Changes to a minibinder against carboxyvinyl-carboxyphosphonate phosphorylmutase

The target is carboxyvinyl-carboxyphosphonate phosphorylmutase from the Bacteroidota/Chlorobiota group.

Target sequence: MNNVFDSIRQNELAEKFHALHHKDEMLVLPNAWDSASAKIFEESGFQAIATTSSGISWSCGYKDGEHIPPDLMIEVISRIAHSVKVPVTADIEAGYYGDDIDKYSKFISNVIEAGAVGINLEDGDSKTRRLVDINLQIKKLKSVKEISKQKGVNLFLNARTDAIELAKGDLKTKIQVCIERAKAFEEAGADGIFIPFIKEIETVAELKKAIKLPLNILINDLLNIAELRKLKVNRVSVGGKPMLASLNILRVIARELKNENDWHSLFVKDPNYPQVNNWFV

Starting binder sequence: DDDDDEEDDALFASFSKEFQERVKAVYIYLYRNSGFTSKELRTALRKLLKFYKANGVPGGDPAALFEHTRKDLKFSEAAATFAVLVLLA

Predicted complex (target, then binder):
Amino acid sequence: MNNVFDSIRQNELAEKFHALHHKDEMLVLPNAWDSASAKIFEESGFQAIATTSSGISWSCGYKDGEHIPPDLMIEVISRIAHSVKVPVTADIEAGYYGDDIDKYSKFISNVIEAGAVGINLEDGDSKTRRLVDINLQIKKLKSVKEISKQKGVNLFLNARTDAIELAKGDLKTKIQVCIERAKAFEEAGADGIFIPFIKEIETVAELKKAIKLPLNILINDLLNIAELRKLKVNRVSVGGKPMLASLNILRVIARELKNENDWHSLFVKDPNYPQVNNWFV
Amino acid sequence: DDDDDEEDDALFASFSKEFQERVKAVYIYLYRNSGFTSKELRTALRKLLKFYKANGVPGGDPAALFEHTRKDLKFSEAAATFAVLVLLA
């Protein structure tokens, strides 16, 4: 991105995305894995779109967990961000380069240049399945804020902690680790806190009381969306679930093609070829 | 807005690469260090570039340029500041 007007437009989207976290209405973020999924979400009226690292990795033939080449992840993020006019926030896992801050910082710069206006950055190490040392994570978060300033894009930093999954101890202990990490992330410059894998609404309530920043929850079948709205949760995302739902439909189609003479699942009326083809140049 | 974006892009591309880099650097500086919003800077930049395309990129004394843009050309404070910083960059 070399045009100053591109940078200005990207920052305007970033400022819009920040504002979406501070409204009374809960922000619902669908997660896209390619340009077509991003376009269908935009066409459906969503004001912002997230990416899903698992969906992107699987669509490219890689396992989730930073196995996809970082340059390919950047390329897909770029295709998504440039296919829509709404803000796009990128799930970049733990940042791909472990404790190599120089390579990590270049990767963050490339994510911004790809057109993202936000990121999810997690503190779970995919190789060790442990929480990243808090001092290293703080350094990584501060690096994001500095790069954001250098690029002139007010990137929304959604700092994710995997403490519910990865911390040792009972649920009470894990919640305390979440709260302690969230406070450290806030001090490091995070704009929001993301805590996935919560199974009980009472845990969400406790975290919402303790965390000042906008709180992002990953939906699952144990959480009631109406209860999340009642608790004033700021943001809900869906992760790789839309991609998995799409694969389920493909499985239905595959069964029909192999085993039946009625292939009705192929013949959808909406979207249709002219509609989808006109999404792209 | 899409028509404005295409017009903005074509206008900006009509300047030398060296000027484009100076303008980008000034935008980032003002975004980080001024009280101007991104919208104010966009409006200022659009007006500045249209004027420079029609009349040439100015040289000379920064204080005189600031006074001229503010008083004679009725540029906003953001646009006049932008113009001066591009001259100085």

All structures and effects on binding described here are predicted by computation rather than measured.

1. Q: What is the predicted impact of L45W on the starting binder's binding strength?

A: Predicted strength falls sharply, and the starting design remains the current lead. L45, in the binder's third helix, rests against target V4 and F5. With tryptophan there, the binder cannot be placed reliably, which suggests that the large ring does not fit.

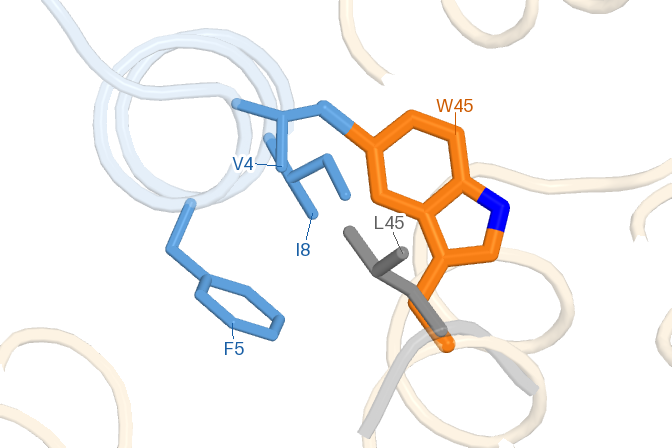
L45W beside target V4, F5 and I8, with the old side chain gray, the new one orange and target residues blue. Each close-up shows one of several predicted models, with close polar atoms joined by dashes; some don't hold up in repeat predictions, and the text doesn't count them.

2. Q: Does Y31F reduce the binder's predicted affinity for the target?

A: No, it raises predicted affinity greatly, and this design becomes the current lead. In helix 2, Y31 hydrogen-bonds to target N11 and lies against N11 and G152. F31 gives up the bond but keeps both neighbours and adds target K149, V153 and N154. Binder Y27 also gains contact with target S7 and a hydrogen bond to the G152 backbone. Removing the hydroxyl probably lets the ring settle closer to the target loop.

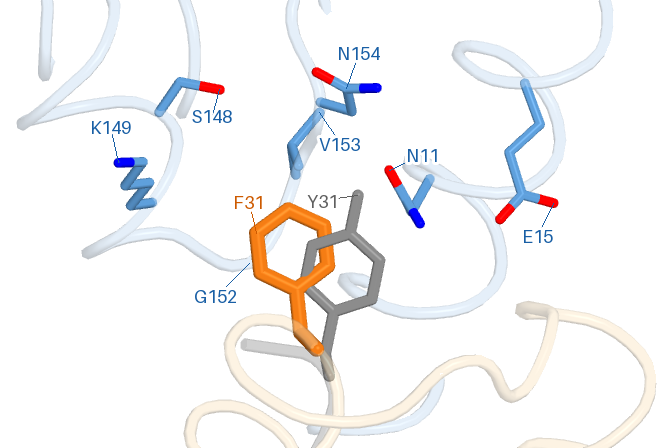
Y31F with target N11, K149, G152, V153 and N154.

3. Q: Do D9W and R32H together disrupt the binder's modelled association with the target?

A: Yes, modelled association weakens, and neither change is kept. In helix 1, W9 touches target N3 and hydrogen-bonds to D6, but lacks the aspartate's salt bridge to target R9. In helix 2, H32 bonds to the backbone of target K149 but loses the arginine's bridge to E146. The lost charge pairs may outweigh the new contacts, though the two changes cannot be judged separately.

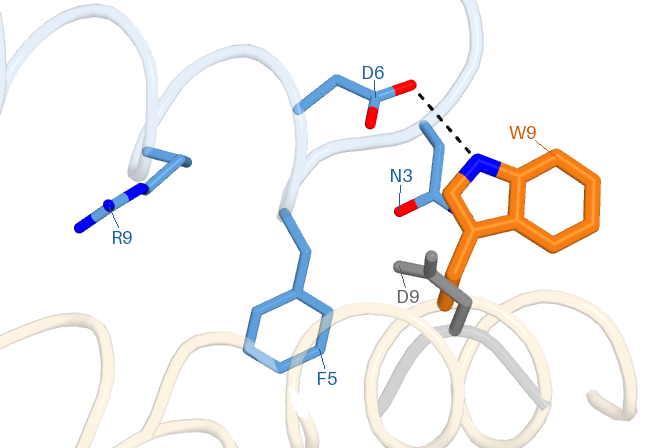
D9W with target N3, F5, D6 and R9.

4. Q: How is T37H expected to affect binding strength?

A: Predicted strength is about the same, so the current lead stands. Threonine and histidine at this binder loop position both only graze target E15, so there seems little to gain or lose.

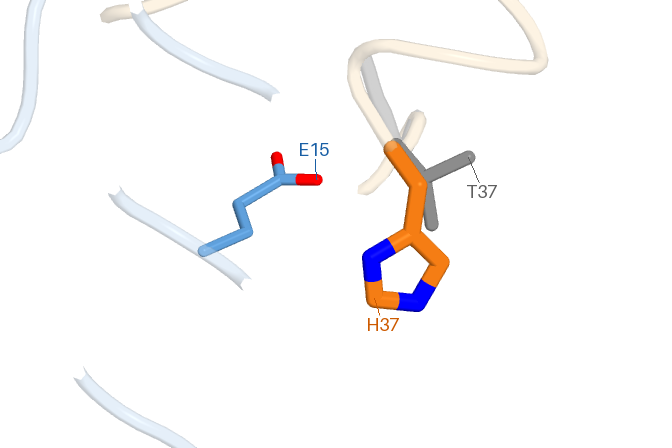
T37H with target E15.

5. Q: Does combining D2A with Y27F lower the computed affinity?

A: Yes, computed affinity drops steeply, and the pair is discarded. In helix 1, A2 cannot form the aspartate's salt bridge with target K85. In helix 2, F27 still meets target V4, I8 and G152, but loses S7 and the hydrogen bond to the G152 backbone, which needs the tyrosine hydroxyl. Either change, or both, could be responsible.

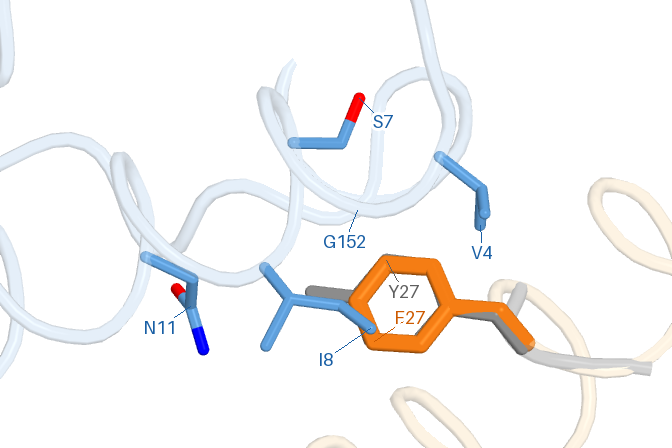
Y27F with target V4, S7, I8 and G152.

6. Q: Are D2N and D9E together predicted to disrupt association?

A: Yes, predicted association is much weaker, and the current lead is unchanged. Neutral asparagine at binder position 2 forfeits the bridge to target K85. Further along helix 1, E9 keeps the bridge to target R9 and touches F5, but loses the hydrogen bond to N3. This design alone cannot show which change matters more.

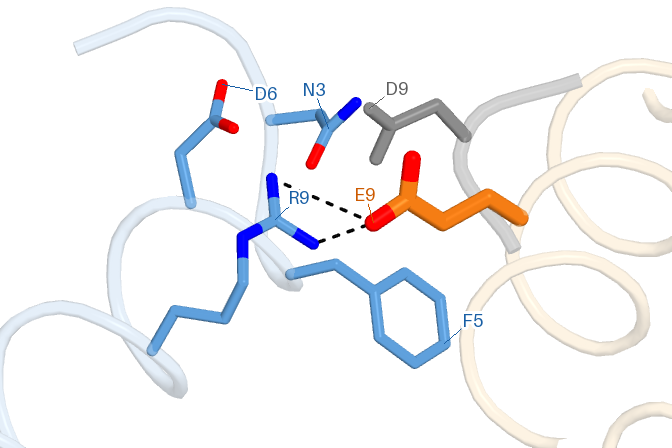
D9E with target N3, F5, D6 and R9.

7. Q: What does D9E alone do to modelled binding strength?

A: Modelled strength decreases greatly, so the binder keeps D9. Glutamate still pairs with target R9 and still sits near the like charge of target D6, but the hydrogen bond to N3 disappears. Binder S38 and R42 lose contacts too. Since the charge is unchanged, the extra length is the likely problem, perhaps shifting how the binder sits.

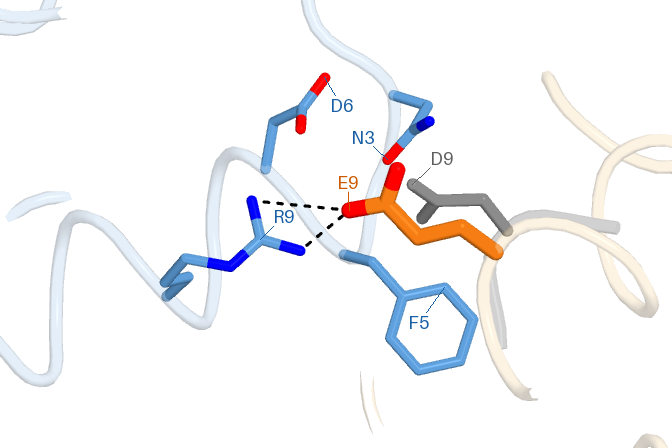
D9E near target N3, F5, D6 and R9.

8. Q: Do S38Q and L45S together reduce the expected affinity?

A: Yes, expected affinity is far lower, and both changes to helix 3 are dropped. S38 hydrogen-bonds to target N11 and E15, whereas Q38 keeps only the bond to N11, though it still touches E12 and E15. S45 still reaches target F5 but offers the ring much less nonpolar surface than leucine. Binder Y27 also loses its hold on target S7 and G152. Either change could contribute.

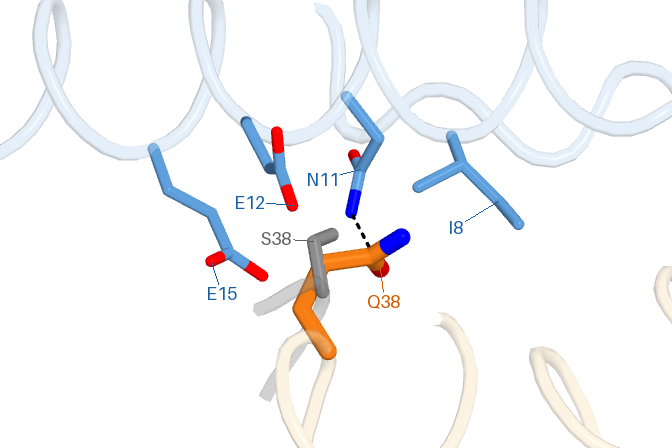
S38Q with target I8, N11, E12 and E15.

9. Q: Does S38M disrupt the computed association?

A: Yes, computed association suffers badly, and the current lead stays. M38 lies against target N11 and E12, but every hydrogen bond from this position is gone, including the one from its backbone to target E15. A long, nonpolar side chain may be hard to accommodate against this polar stretch of helix.

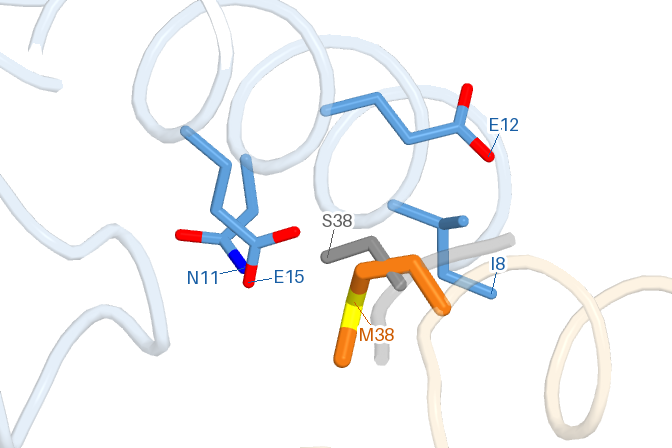
S38M with target I8, N11, E12 and E15.

10. Q: What impact is V23F predicted to have on binding strength?

A: Predicted strength is essentially unaffected, and the change is not adopted. V23, in helix 2, rests on target V4, which the larger phenylalanine only brushes. Binder K24 and L45 gain contact with target V4, and binder R46 with target F5, which may offset the loss.

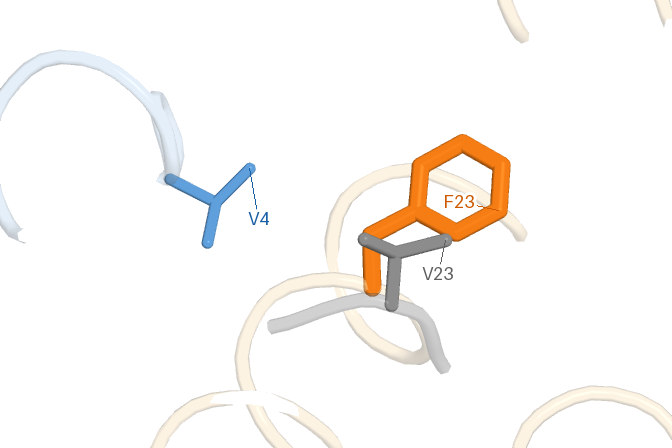
V23F with target V4.

11. Q: Does S38H reduce the modelled affinity?

A: Yes, modelled affinity falls a long way, so serine stays. S38 hydrogen-bonds to target N11 and E15, while the histidine design yields no dependable arrangement whose contacts could be compared. Crowding by the rigid ring is a plausible cause, in keeping with the glutamine and methionine designs.

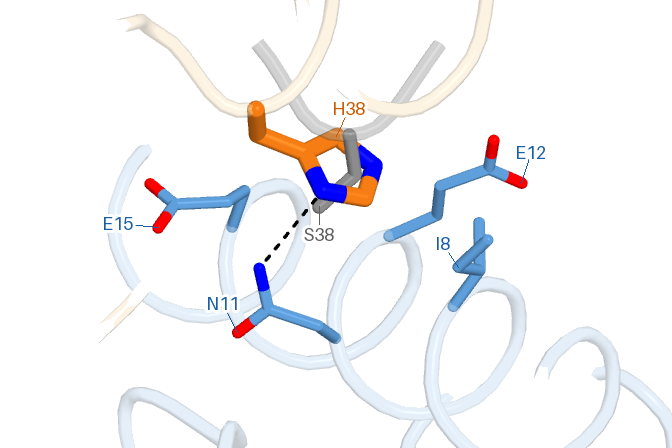
S38H with target I8, N11, E12 and E15.

12. Q: Does pairing S38A with T81Q disrupt predicted association?

A: No, predicted association is promoted, and both changes join Y31F in the current lead. A38 gives up serine's side-chain hydrogen bonds, but sits against target N11 and E12 and keeps its backbone bond to E15. This suggests that small size matters more here than the hydroxyl. Binder position 81, in helix 5, has no lasting target contact before or after, but its contribution cannot be separated from that of S38A.

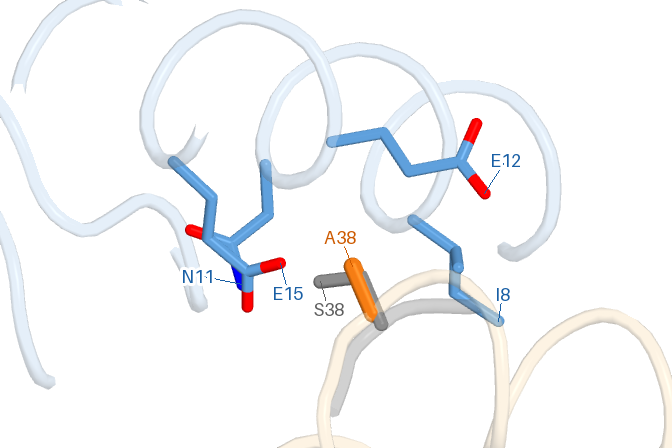
S38A with target I8, N11, E12 and E15.

13. Q: How do F12A and R32V together affect computed binding strength?

A: Computed strength decreases, and neither is carried forward. In helix 1, F12 covers target N3, V4 and F5, while the smaller A12 no longer reaches V4. In helix 2, V32 touches target K149 as arginine does. Poorer burial of the target's hydrophobic patch is a reasonable explanation, though R32V may share in the effect.

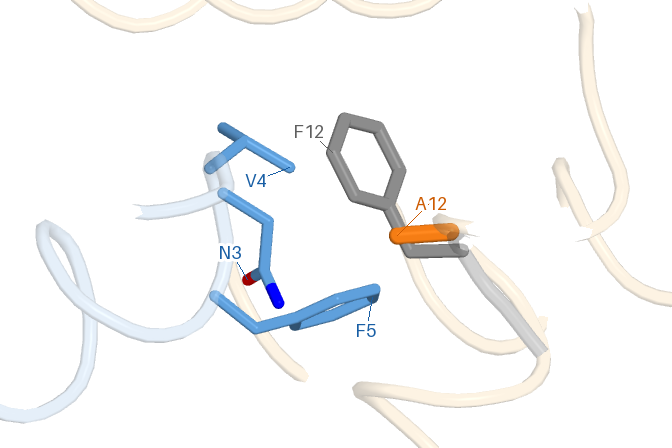
F12A with target N3, V4 and F5.

14. Q: Are D5E and R42S together expected to reduce affinity?

A: Yes, expected affinity declines, and the current lead holds. In helix 1, E5 preserves the aspartate's contact and salt bridge with target R9. In helix 3, R42 lies along target F5 and I8 and pairs with E12, whereas S42 loses that bridge and scarcely reaches the other two. The contacts point toward R42S, but it is not tested alone.

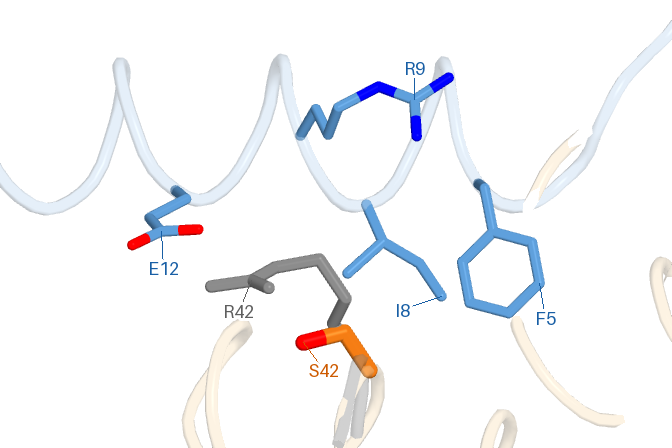
R42S with target F5, I8, R9 and E12.

15. Q: Does A38L disrupt the modelled association?

A: Yes, modelled association is severely disrupted, and alanine is retained. L38 touches target N11, E12 and E15, but its backbone no longer hydrogen-bonds to E15. Binder Y27 loses its packing against target G152, and binder F31 its contact with target K149. As with the other large residues here, bulk probably pushes the binder out of its close fit.

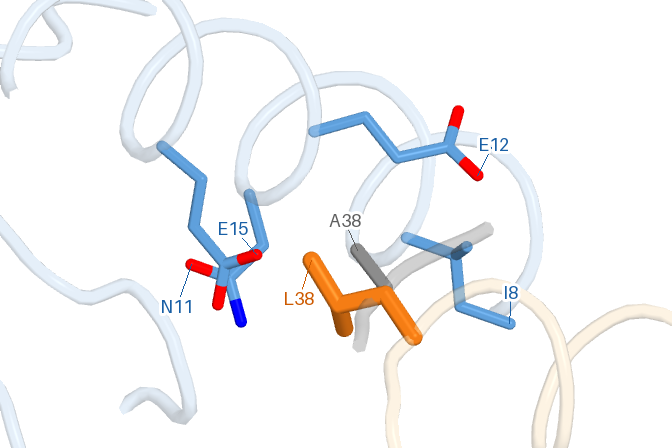
A38L with target I8, N11, E12 and E15.

The best design overall is design 12, which carries Y31F, S38A and T81Q. It is predicted to bind far better than the starting binder, and its interface is modelled with confidence.

Final binder sequence: DDDDDEEDDALFASFSKEFQERVKAVYIYLFRNSGFTAKELRTALRKLLKFYKANGVPGGDPAALFEHTRKDLKFSEAAAQFAVLVLLA

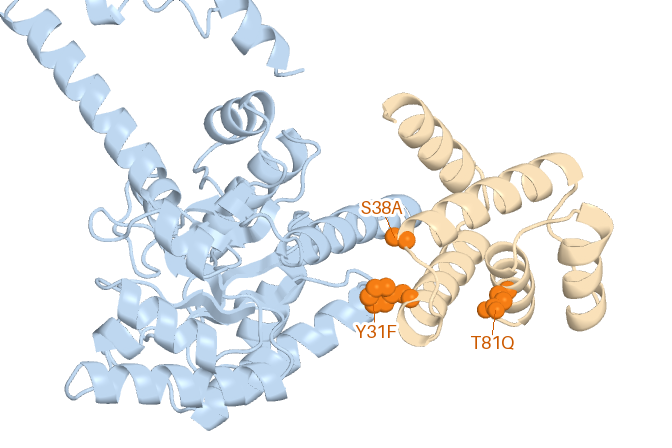
The final complex, with the target pale blue, the binder pale orange and the side chains changed by Y31F, S38A and T81Q as orange spheres.

The predictions favor a binder that covers the target's hydrophobic V4, F5 and I8 with aromatic and aliphatic side chains, here F12, Y27, L45 and L49. They favor phenylalanine over tyrosine at binder position 31, against the target loop from G152 to N154, the one gain traced to a single change. At binder position 38 they favor a small residue, alanine or serine, that lets the backbone hydrogen-bond to target E15.

Around this core, the favored design pairs binder D2 with target K85, binder D5 and D9 with target R9, and binder R42 with target E12, while the hydroxyl of binder Y27 bonds to the target G152 backbone. The case for keeping binder D2, F12, Y27, R32 and R42 is less certain, because each is changed only alongside another residue. The predictions argue most clearly against bulk at binder position 38, tryptophan at 45, and lengthening the aspartate at 9 to glutamate.